Side-chain changes in a minibinder against a LytTR-type domain

A protein surface that mixes hydrocarbon, aromatic rings and charged groups poses a chemical problem: a binder must cover the nonpolar parts without leaving polar groups stripped of both water and partners. The site considered here, on an HTH LytTR-type domain-containing protein from Spirosomataceae, presented such a mixture. All complexes were computer models, and all binding outcomes were predicted from them rather than measured.

Target sequence: MKANIHLGARTSASSHEIIKLEAQDNYTLVHFIDGRKLLSSTTLGTLEKRLQPFRFFRTNRSTVINLDYLDFFTVHYFTGNTLKTSKKNPKDIYLSRRREAAFAACVNA

Starting 90-residue minibinder: EKKIKFKVDGKDVEFNTNAVYLVKDVLFVFVKFDGRYVMVMMPAYVDKDGNLKADVNYAKVKGPGYHLTDKELAKKVASAVLEEVKRNVQ

Modelled complex:
């Protein structure tokens, strides 16, 4: 399936090349599987919409991951009102409370 | 950073040295294998001397809509990828 997506910054790529997208202020940092990164002025929300036909999932306000590469990520679930105390790590993905049911539905489909 | 290309059983394999990760005792290498984007995964650790140790017998090769179920080929791919990682990344 040909799945080129316009990412901004005069760049298009296959959805299979993208592992994660992160909001950074007014920009989106696109992480590719080959280790490249693209800083795009296209918002995370806009890119999320373009990626809707594919297996991407918005885990919280700042992060969208490619579910086809889920084994790479460590997913942290919200377990009540406990304060999060660990340092952020690029592989660590934090799932907001409101996204938990949707996440379970996506990964079990 | 370096792009590495080779063949396993006549199938093209390529990966970038920047696409190699050791996460929770699993070596992940993002690879283009036979035209497909995949993760090559195997149990691994770095020992006290700094040497990368990995177990190709438990390797998995999977990606979007694809899971290499041929265990012998998966082991060959993982072994070749591991040797290139040891030569070029460590």
């Amino acid at each position: 399936m040909k799945a080129n997506i316009h990412l901004g910054a005069r760049t298009s790529a296959s959805s299979h090349e993208i592992i994660k997208l992160e909001a950074q202020d007014n920009y989106t940092l696109v992480h590719f599987i080959d280790g490249r990164k693209l800083l795009s002025s296209t918002t995370l929300g806009t890119l999320e919409k373009r990626l809707q036909p594919f297996r991407f999932f918005r885990t919280n306000r700042s992060t969208v991951i490619n579910l086809d590469y889920l084994d790479f990520f460590t997913v942290h679930y919200f377990t009540g009102n406990t304060l999060k105390t660990s340092k952020k790590n690029p592989k660590d993905i934090y799932l907001s409370r409101r996204r938990e049911a949707a996440f379970a539905a996506c990964v079990n489909a | 950073e370096k792009k590495i290309k080779f063949k396993v059983d006549g199938k093209d394999v390529e990966f970038n040295t920047n696409a190699v990760y050791l996460v929770k005792d699993v070596l992940f290498v993002f690879v283009k294998f036979d035209g497909r984007y995949v993760m090559v995964m195997m149990p691994a650790y770095v020992d006290k001397d700094g040497n990368l140790k990995a177990d190709v017998n438990y390797a998995k090769v999977k990606g979007p809509g694809y899971h290499l179920t041929d265990k012998e080929l998966a082991k060959k791919v993982a072994s070749a990828v591991l040797e290139e990682v040891k030569r070029n990344v460590q």

Each candidate was made from, and compared with, the best design so far, called the reference. All mutations were in the binder.

Candidate 1 changed Tyr21 to Thr, in a loop where the tyrosine rested against target Phe72. Predicted affinity was essentially unchanged, and the reference was kept. Threonine still touched Phe72, suggesting that this contact did not require an aromatic ring.

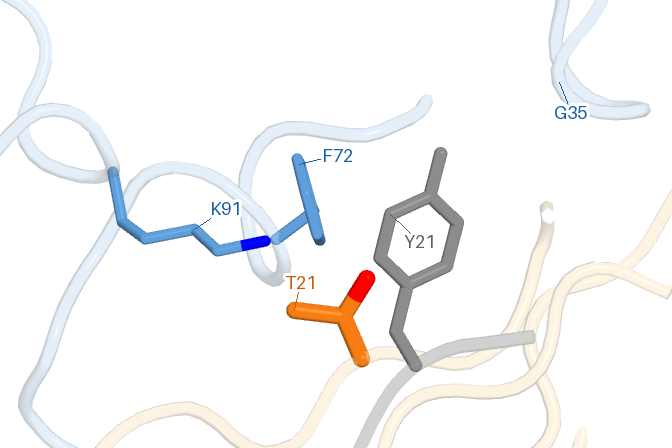
Tyr21 to Thr, with the old side chain in gray, the new one in orange, and target Gly35, Phe72 and Lys91 in blue. These views use one predicted model apiece and draw its polar contacts as dashes; only those that persist from model to model count as bonds in the text.

Candidate 2 changed Phe30 to Ile in the third strand, where the ring contacted target Ile19, Ile33, Tyr69 and Phe72. Predicted affinity fell sharply, and the mutation was dropped. The binder could no longer be placed reliably. Although hydrophobic, the shorter, branched isoleucine probably could not span this cluster as a flat ring did.

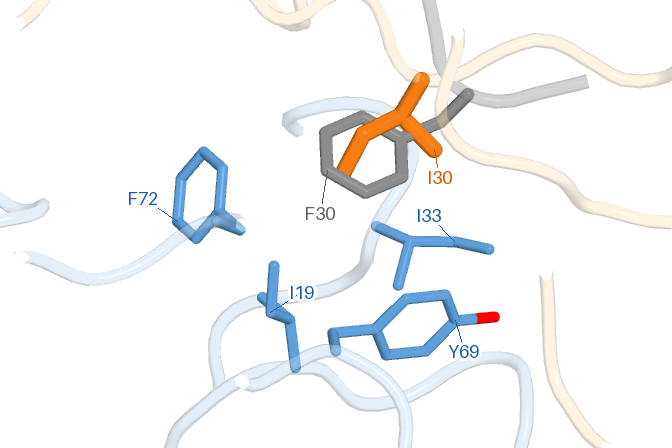
Phe30 to Ile, with target Ile19, Ile33, Tyr69 and Phe72.

In candidate 3, Tyr37 to Val replaced a fourth-strand residue lying against target His16, Glu17 and Ile33. The predicted stability of the complex stayed about level, so the reference stood. Valine retained only His16, while binder Tyr21 gained a hydrogen bond to the backbone of target Ile33, which may have offset the lost packing.

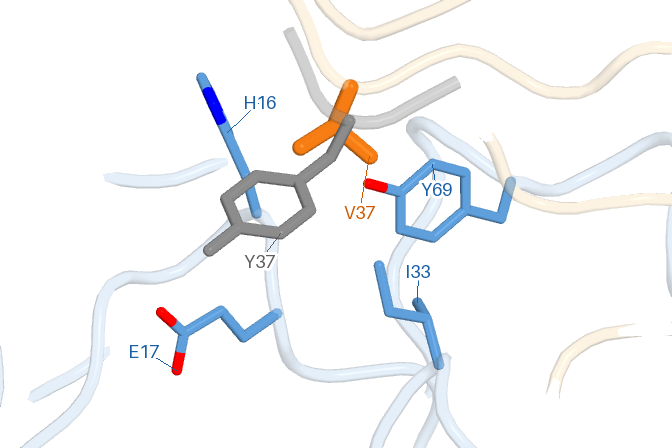
Tyr37 to Val, with target His16, Glu17, Ile33 and Tyr69.

Candidate 4 carried Met41 to Pro, at a fourth-strand position touching target Asp71. The mutation was predicted to destabilize the complex and was discarded. Proline made no lasting target contact, although binder Lys62 now packed against Asp71. Besides having less reach, proline lacks an amide hydrogen and may have disturbed the strand.

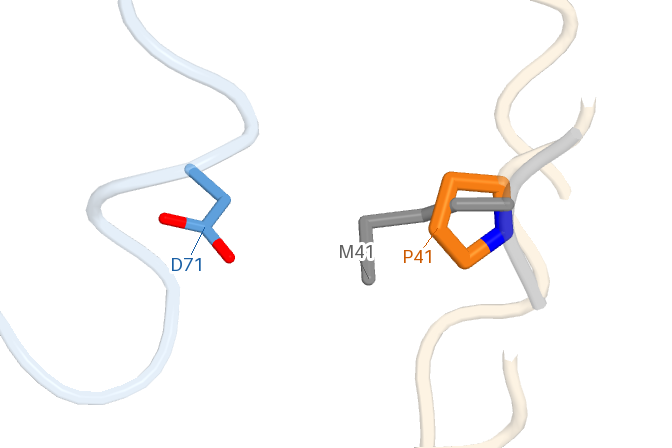
Met41 to Pro, beside target Asp71.

Candidate 5 combined Val23 to Phe with Phe30 to Thr. The loop valine had touched target Lys91, and Phe30 the hydrophobic cluster. Predicted affinity fell steeply, and neither mutation was kept. No dependable binding arrangement emerged. A small polar residue at position 30 was a plausible cause, but the added bulk at 23 could also have contributed.

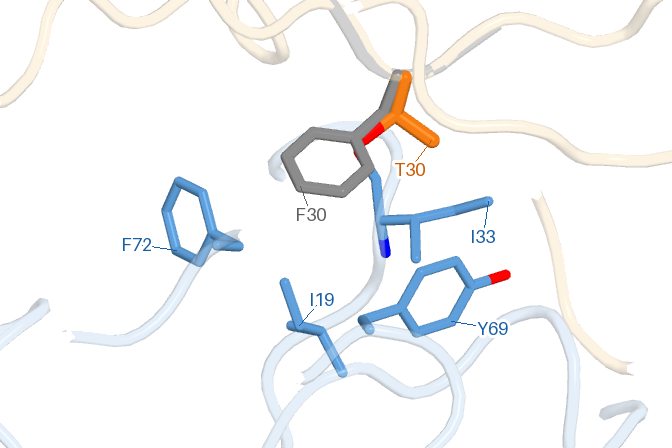
Phe30 to Thr, with the variant laid onto the earlier design's pose beside target Ile19, Ile33, Tyr69 and Phe72.

Candidate 6 changed Tyr21 to Trp at the loop contact with target Phe72. Predicted affinity fell, leaving the reference in place. The binder's position became uncertain. Since the smaller threonine had been tolerated, the fused rings may have been too bulky for this spot.

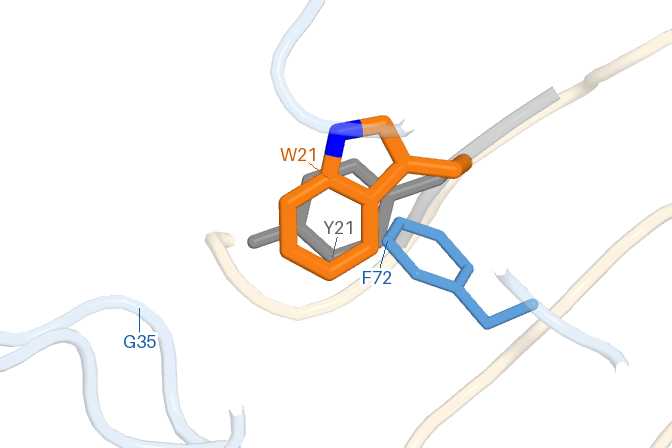
Tyr21 to Trp, near target Gly35 and Phe72.

Candidate 7 paired Phe28 to Met with Lys62 to Thr. Phe28, in the third strand, had contacted target Asp71 and Phe72, while Lys62, in the seventh, had formed a salt bridge with Asp71. The pair was predicted to destabilize the complex greatly and was rejected. The model gave no trustworthy contacts. Threonine cannot supply lysine's positive charge, but that loss could not be separated from the change at 28.

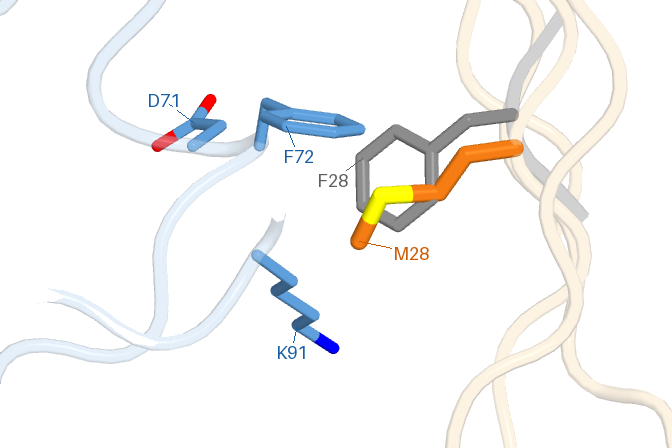
Phe28 to Met, with target Asp71, Phe72 and Lys91.

In candidate 8, Phe28 to Tyr added a hydroxyl to the ring beside target Asp71 and Phe72. Predicted affinity fell, and phenylalanine was retained. Tyrosine kept the Phe72 contact but lost Asp71, perhaps because its longer, polar tip was hard to accommodate.

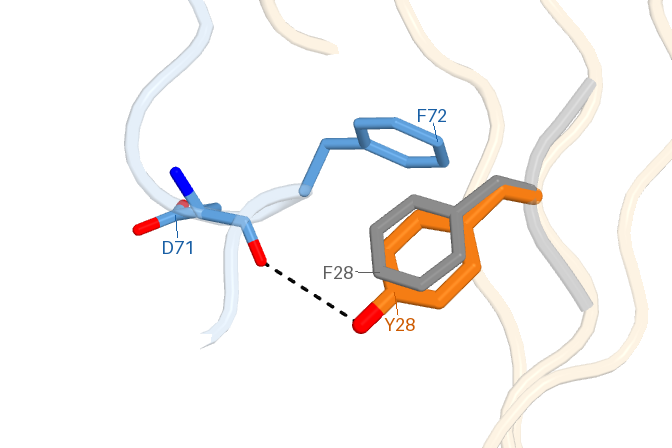
Phe28 to Tyr, beside target Asp71 and Phe72.

Candidate 9 carried Asn16 to Arg and Phe30 to Met. The second-strand asparagine had touched target Asp34, and the phenylalanine had covered the hydrophobic cluster. A large fall in predicted affinity ruled the pair out. The models did not settle on a reliable complex. Flexible methionine may have been a poor substitute for a rigid ring, though arginine's share was unknown.

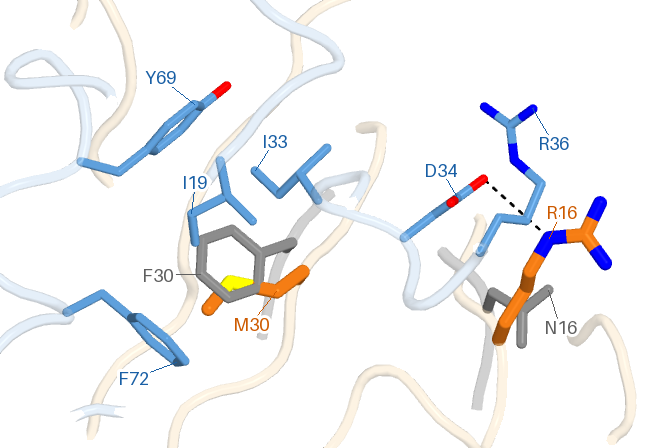
Phe30 to Met and Asn16 to Arg, with target Ile19, Ile33, Asp34, Arg36, Tyr69 and Phe72.

Candidate 10 combined Val26 to Pro with Tyr37 to Trp. Val26, in a loop, had no persistent target contact, whereas Tyr37 met target His16, Glu17 and Ile33. Predicted affinity rose, and this candidate became the reference. Pro26 grazed target Lys91, and Trp37 lay against His16 and Ile33. Binder Tyr21 also reached target Pro90, and binder Met39 reached target Asp71. Proline may have stiffened the loop, or tryptophan offered a broader packing face, but neither was tested alone.

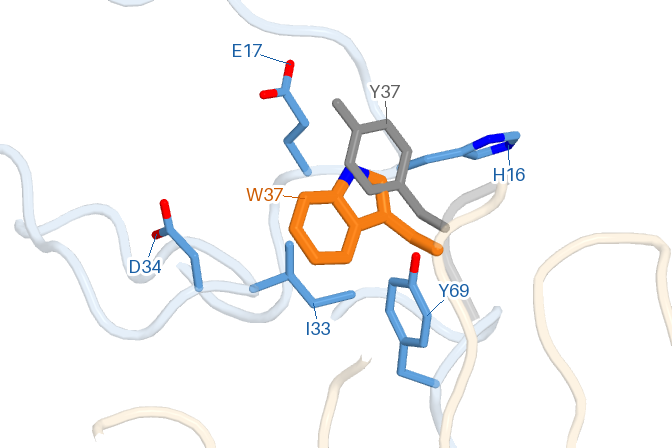
Tyr37 to Trp, with target His16, Glu17, Ile33, Asp34 and Tyr69.

Candidate 11 changed Phe28 to Val, removing a ring that now touched only target Phe72. The mutation was predicted to stabilize the complex and was carried forward. Valine preserved that contact, and nearby binder residues Lys24 and Pro26 gained backbone hydrogen bonds to target Lys91. Lys24 also formed a salt bridge with target Asp92, while binder Met39 left Asp71. The smaller side chain probably let the adjoining loop approach the target more closely.

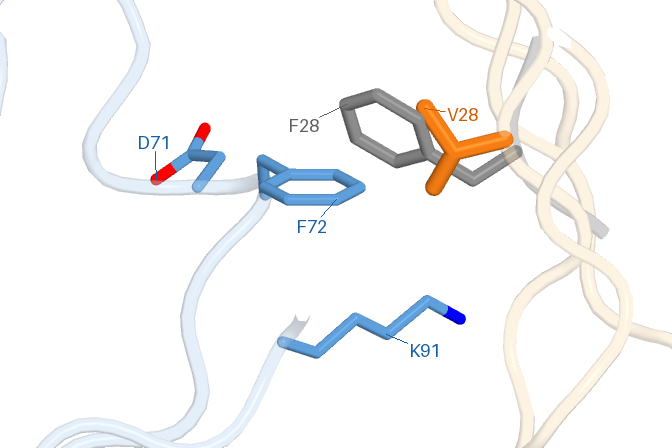
Phe28 to Val, with target Asp71, Phe72 and Lys91.

Candidate 12 paired Pro26 to Val with Trp37 to Phe. The proline had made a backbone hydrogen bond to target Lys91, and the tryptophan had covered target His16 and Ile33. Predicted affinity fell markedly, and both mutations were dropped. Phe37 contacted His16, Glu17 and Ile33, but Val26 now met target Val75 and Phe78, and the backbone bonds from positions 24 and 26 to Lys91 disappeared. This suggested a displaced loop, without excluding a cost at 37.

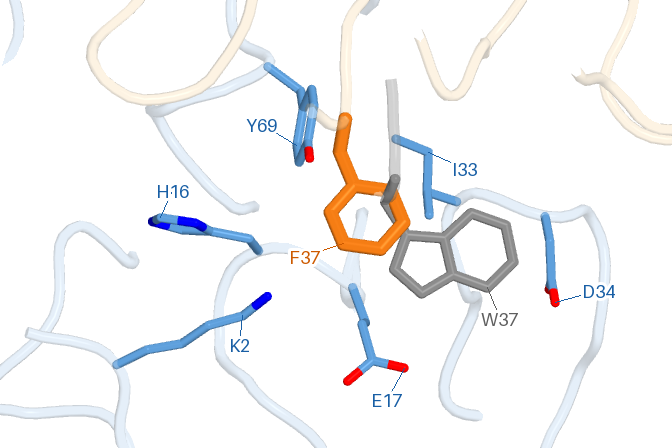
Trp37 to Phe, with target Lys2, His16, Glu17, Ile33, Asp34 and Tyr69.

In candidate 13, Val28 to Tyr altered the strand contact with target Phe72. Strong destabilization of the complex was predicted, so valine stayed. Tyrosine packed against target Asp71 and Phe72 and hydrogen-bonded to the Asp71 backbone, yet the binder loop lost its backbone bonds to Lys91 and its salt bridge to Asp92. The ring apparently gained local contacts at the price of holding the loop away.

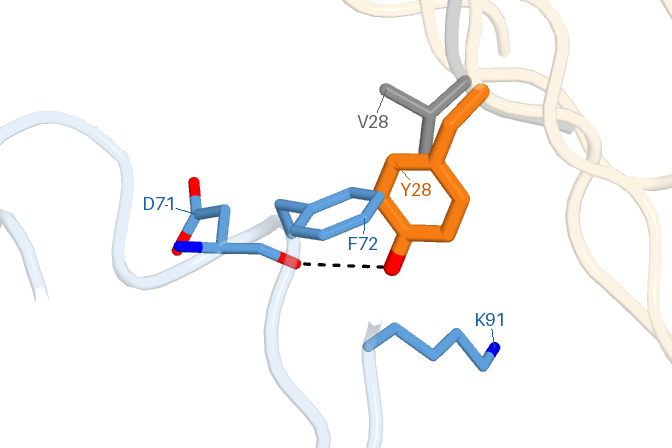
Val28 to Tyr, with target Asp71, Phe72 and Lys91.

Candidate 14 changed Phe30 to Tyr amid target Ile19, Ile33, Tyr69 and Phe72. Predicted affinity fell far below that of the reference, which was retained. No credible placement of the binder was found. The hydroxyl probably crowded the cluster or was buried without a hydrogen-bonding partner.

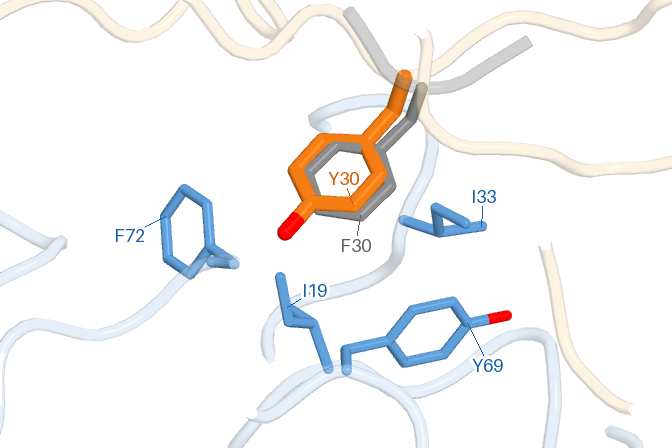
Phe30 to Tyr, with target Ile19, Ile33, Tyr69 and Phe72.

Candidate 15 carried Asn18 to Thr, in a loop where asparagine rested on target Gly35. Predicted affinity rose, and the mutation joined the reference. Threonine formed a hydrogen bond to the backbone of target Asp34. Its compact, branched side chain may have held a polar group at a better distance from the target's main chain.

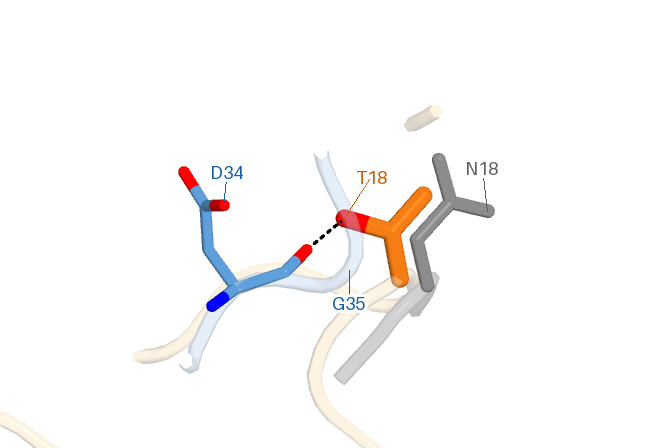
Asn18 to Thr, beside target Asp34 and Gly35.

In candidate 16, Ala19 to Gly removed the methyl group from a loop residue touching target Asp34. Predicted affinity scarcely moved, and alanine was kept. Glycine only brushed target Ile33 and Asp34, suggesting that the methyl contact had contributed little.

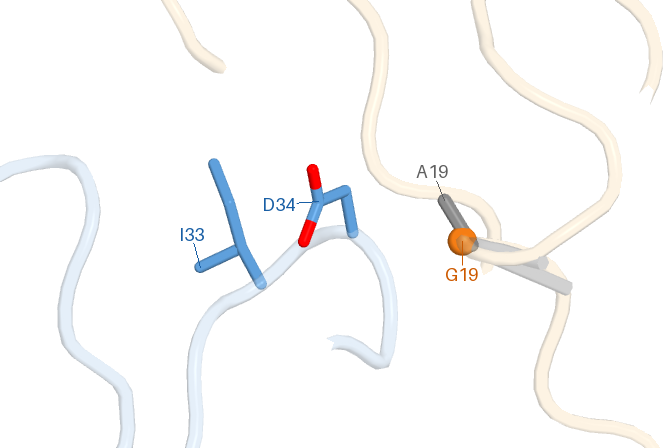
Ala19 to Gly, beside target Ile33 and Asp34.

Candidate 17 changed Pro64 to Ala, in a loop lying against target His16, Asp68 and Tyr69. This was predicted to destabilize the complex and was not adopted. Alanine kept only Asp68, and binder Val23 lost a contact with target Asn89. The proline ring likely supplied both packing surface and loop rigidity.

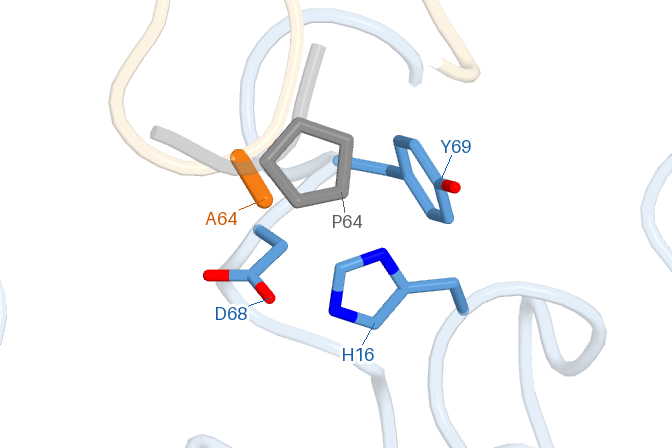
Pro64 to Ala, with target His16, Asp68 and Tyr69.

Candidate 18 changed Ala19 to Phe at the loop contact with target Asp34. Predicted affinity fell sharply, and the reference stood. Phenylalanine still touched Asp34, so the contacts did not explain the result. Given the tolerance for glycine, a large nonpolar ring may have been ill suited to the space beside a carboxylate.

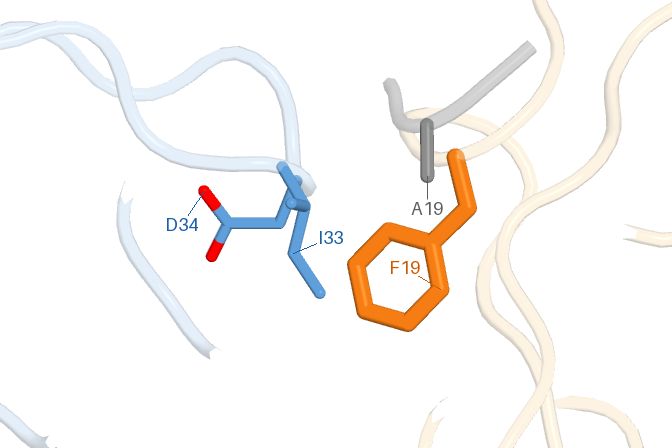
Ala19 to Phe, beside target Ile33 and Asp34.

Candidate 19 combined Tyr21 to Asp with Met41 to Ser. Tyr21 by then hydrogen-bonded to the backbone of target Ile33 and Gly35 and lay against Phe72 and Pro90, while Met41 touched target Asp71. The pair was predicted to destabilize the complex severely and was discarded. Asp21 kept Phe72 and formed a salt bridge with target Lys91, but lost the other contacts. Ser41 had no consistent partner, although binder Met39 reached Asp71. Binder Lys24 lost its packing against target Asn89 and its backbone bond to Lys91. The new charge pair apparently could not repay these losses, which could not be assigned to either mutation alone.

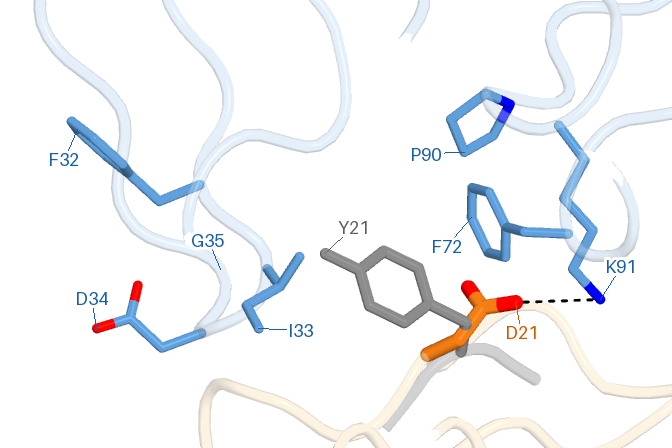
Tyr21 to Asp, with target Phe32, Ile33, Asp34, Gly35, Phe72, Pro90 and Lys91.

The best design overall was candidate 15, carrying Asn18 to Thr, Val26 to Pro, Phe28 to Val and Tyr37 to Trp. Its predicted affinity was far above that of the starting design, and its interface was modeled with confidence.

Final sequence: EKKIKFKVDGKDVEFNTTAVYLVKDPLVVFVKFDGRWVMVMMPAYVDKDGNLKADVNYAKVKGPGYHLTDKELAKKVASAVLEEVKRNVQ

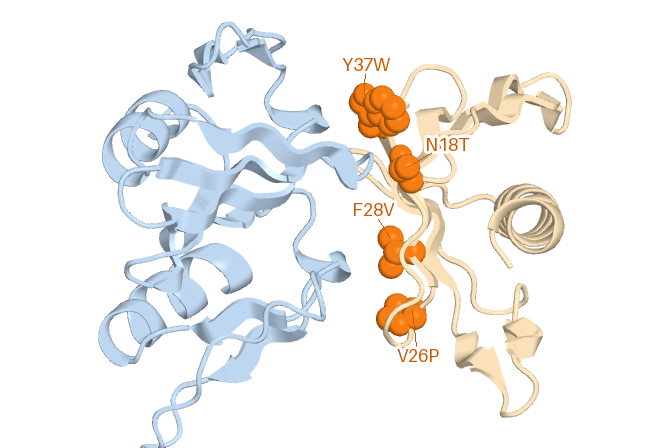
The final complex, with the target in pale blue, the binder in pale orange and side chains that differ from the start as orange spheres.

The predictions favored a binder anchored by Phe30 against target Ile19, Ile33, Tyr69 and Phe72, with Pro64 covering target His16, Asp68 and Tyr69. They preferred compact valine to an aromatic ring at 28, apparently allowing binder Lys24 and Pro26 to engage the target loop at Lys91 and Asp92. Pro26 and Trp37, the latter against target Ile33, were supported only as a pair. Along the target backbone from Ile33 to Gly35, the favored design offered hydrogen bonds from Thr18 and Tyr21, with a small residue at 19. At target Asp71 it kept the long nonpolar Met41 and positively charged Lys62, though the lysine was never tested alone. The predictions argued against replacing Phe30, even with tyrosine, and against a large ring at 19, tryptophan at 21, proline at 41, and new local contacts gained at the expense of the loop's bonds to target Lys91.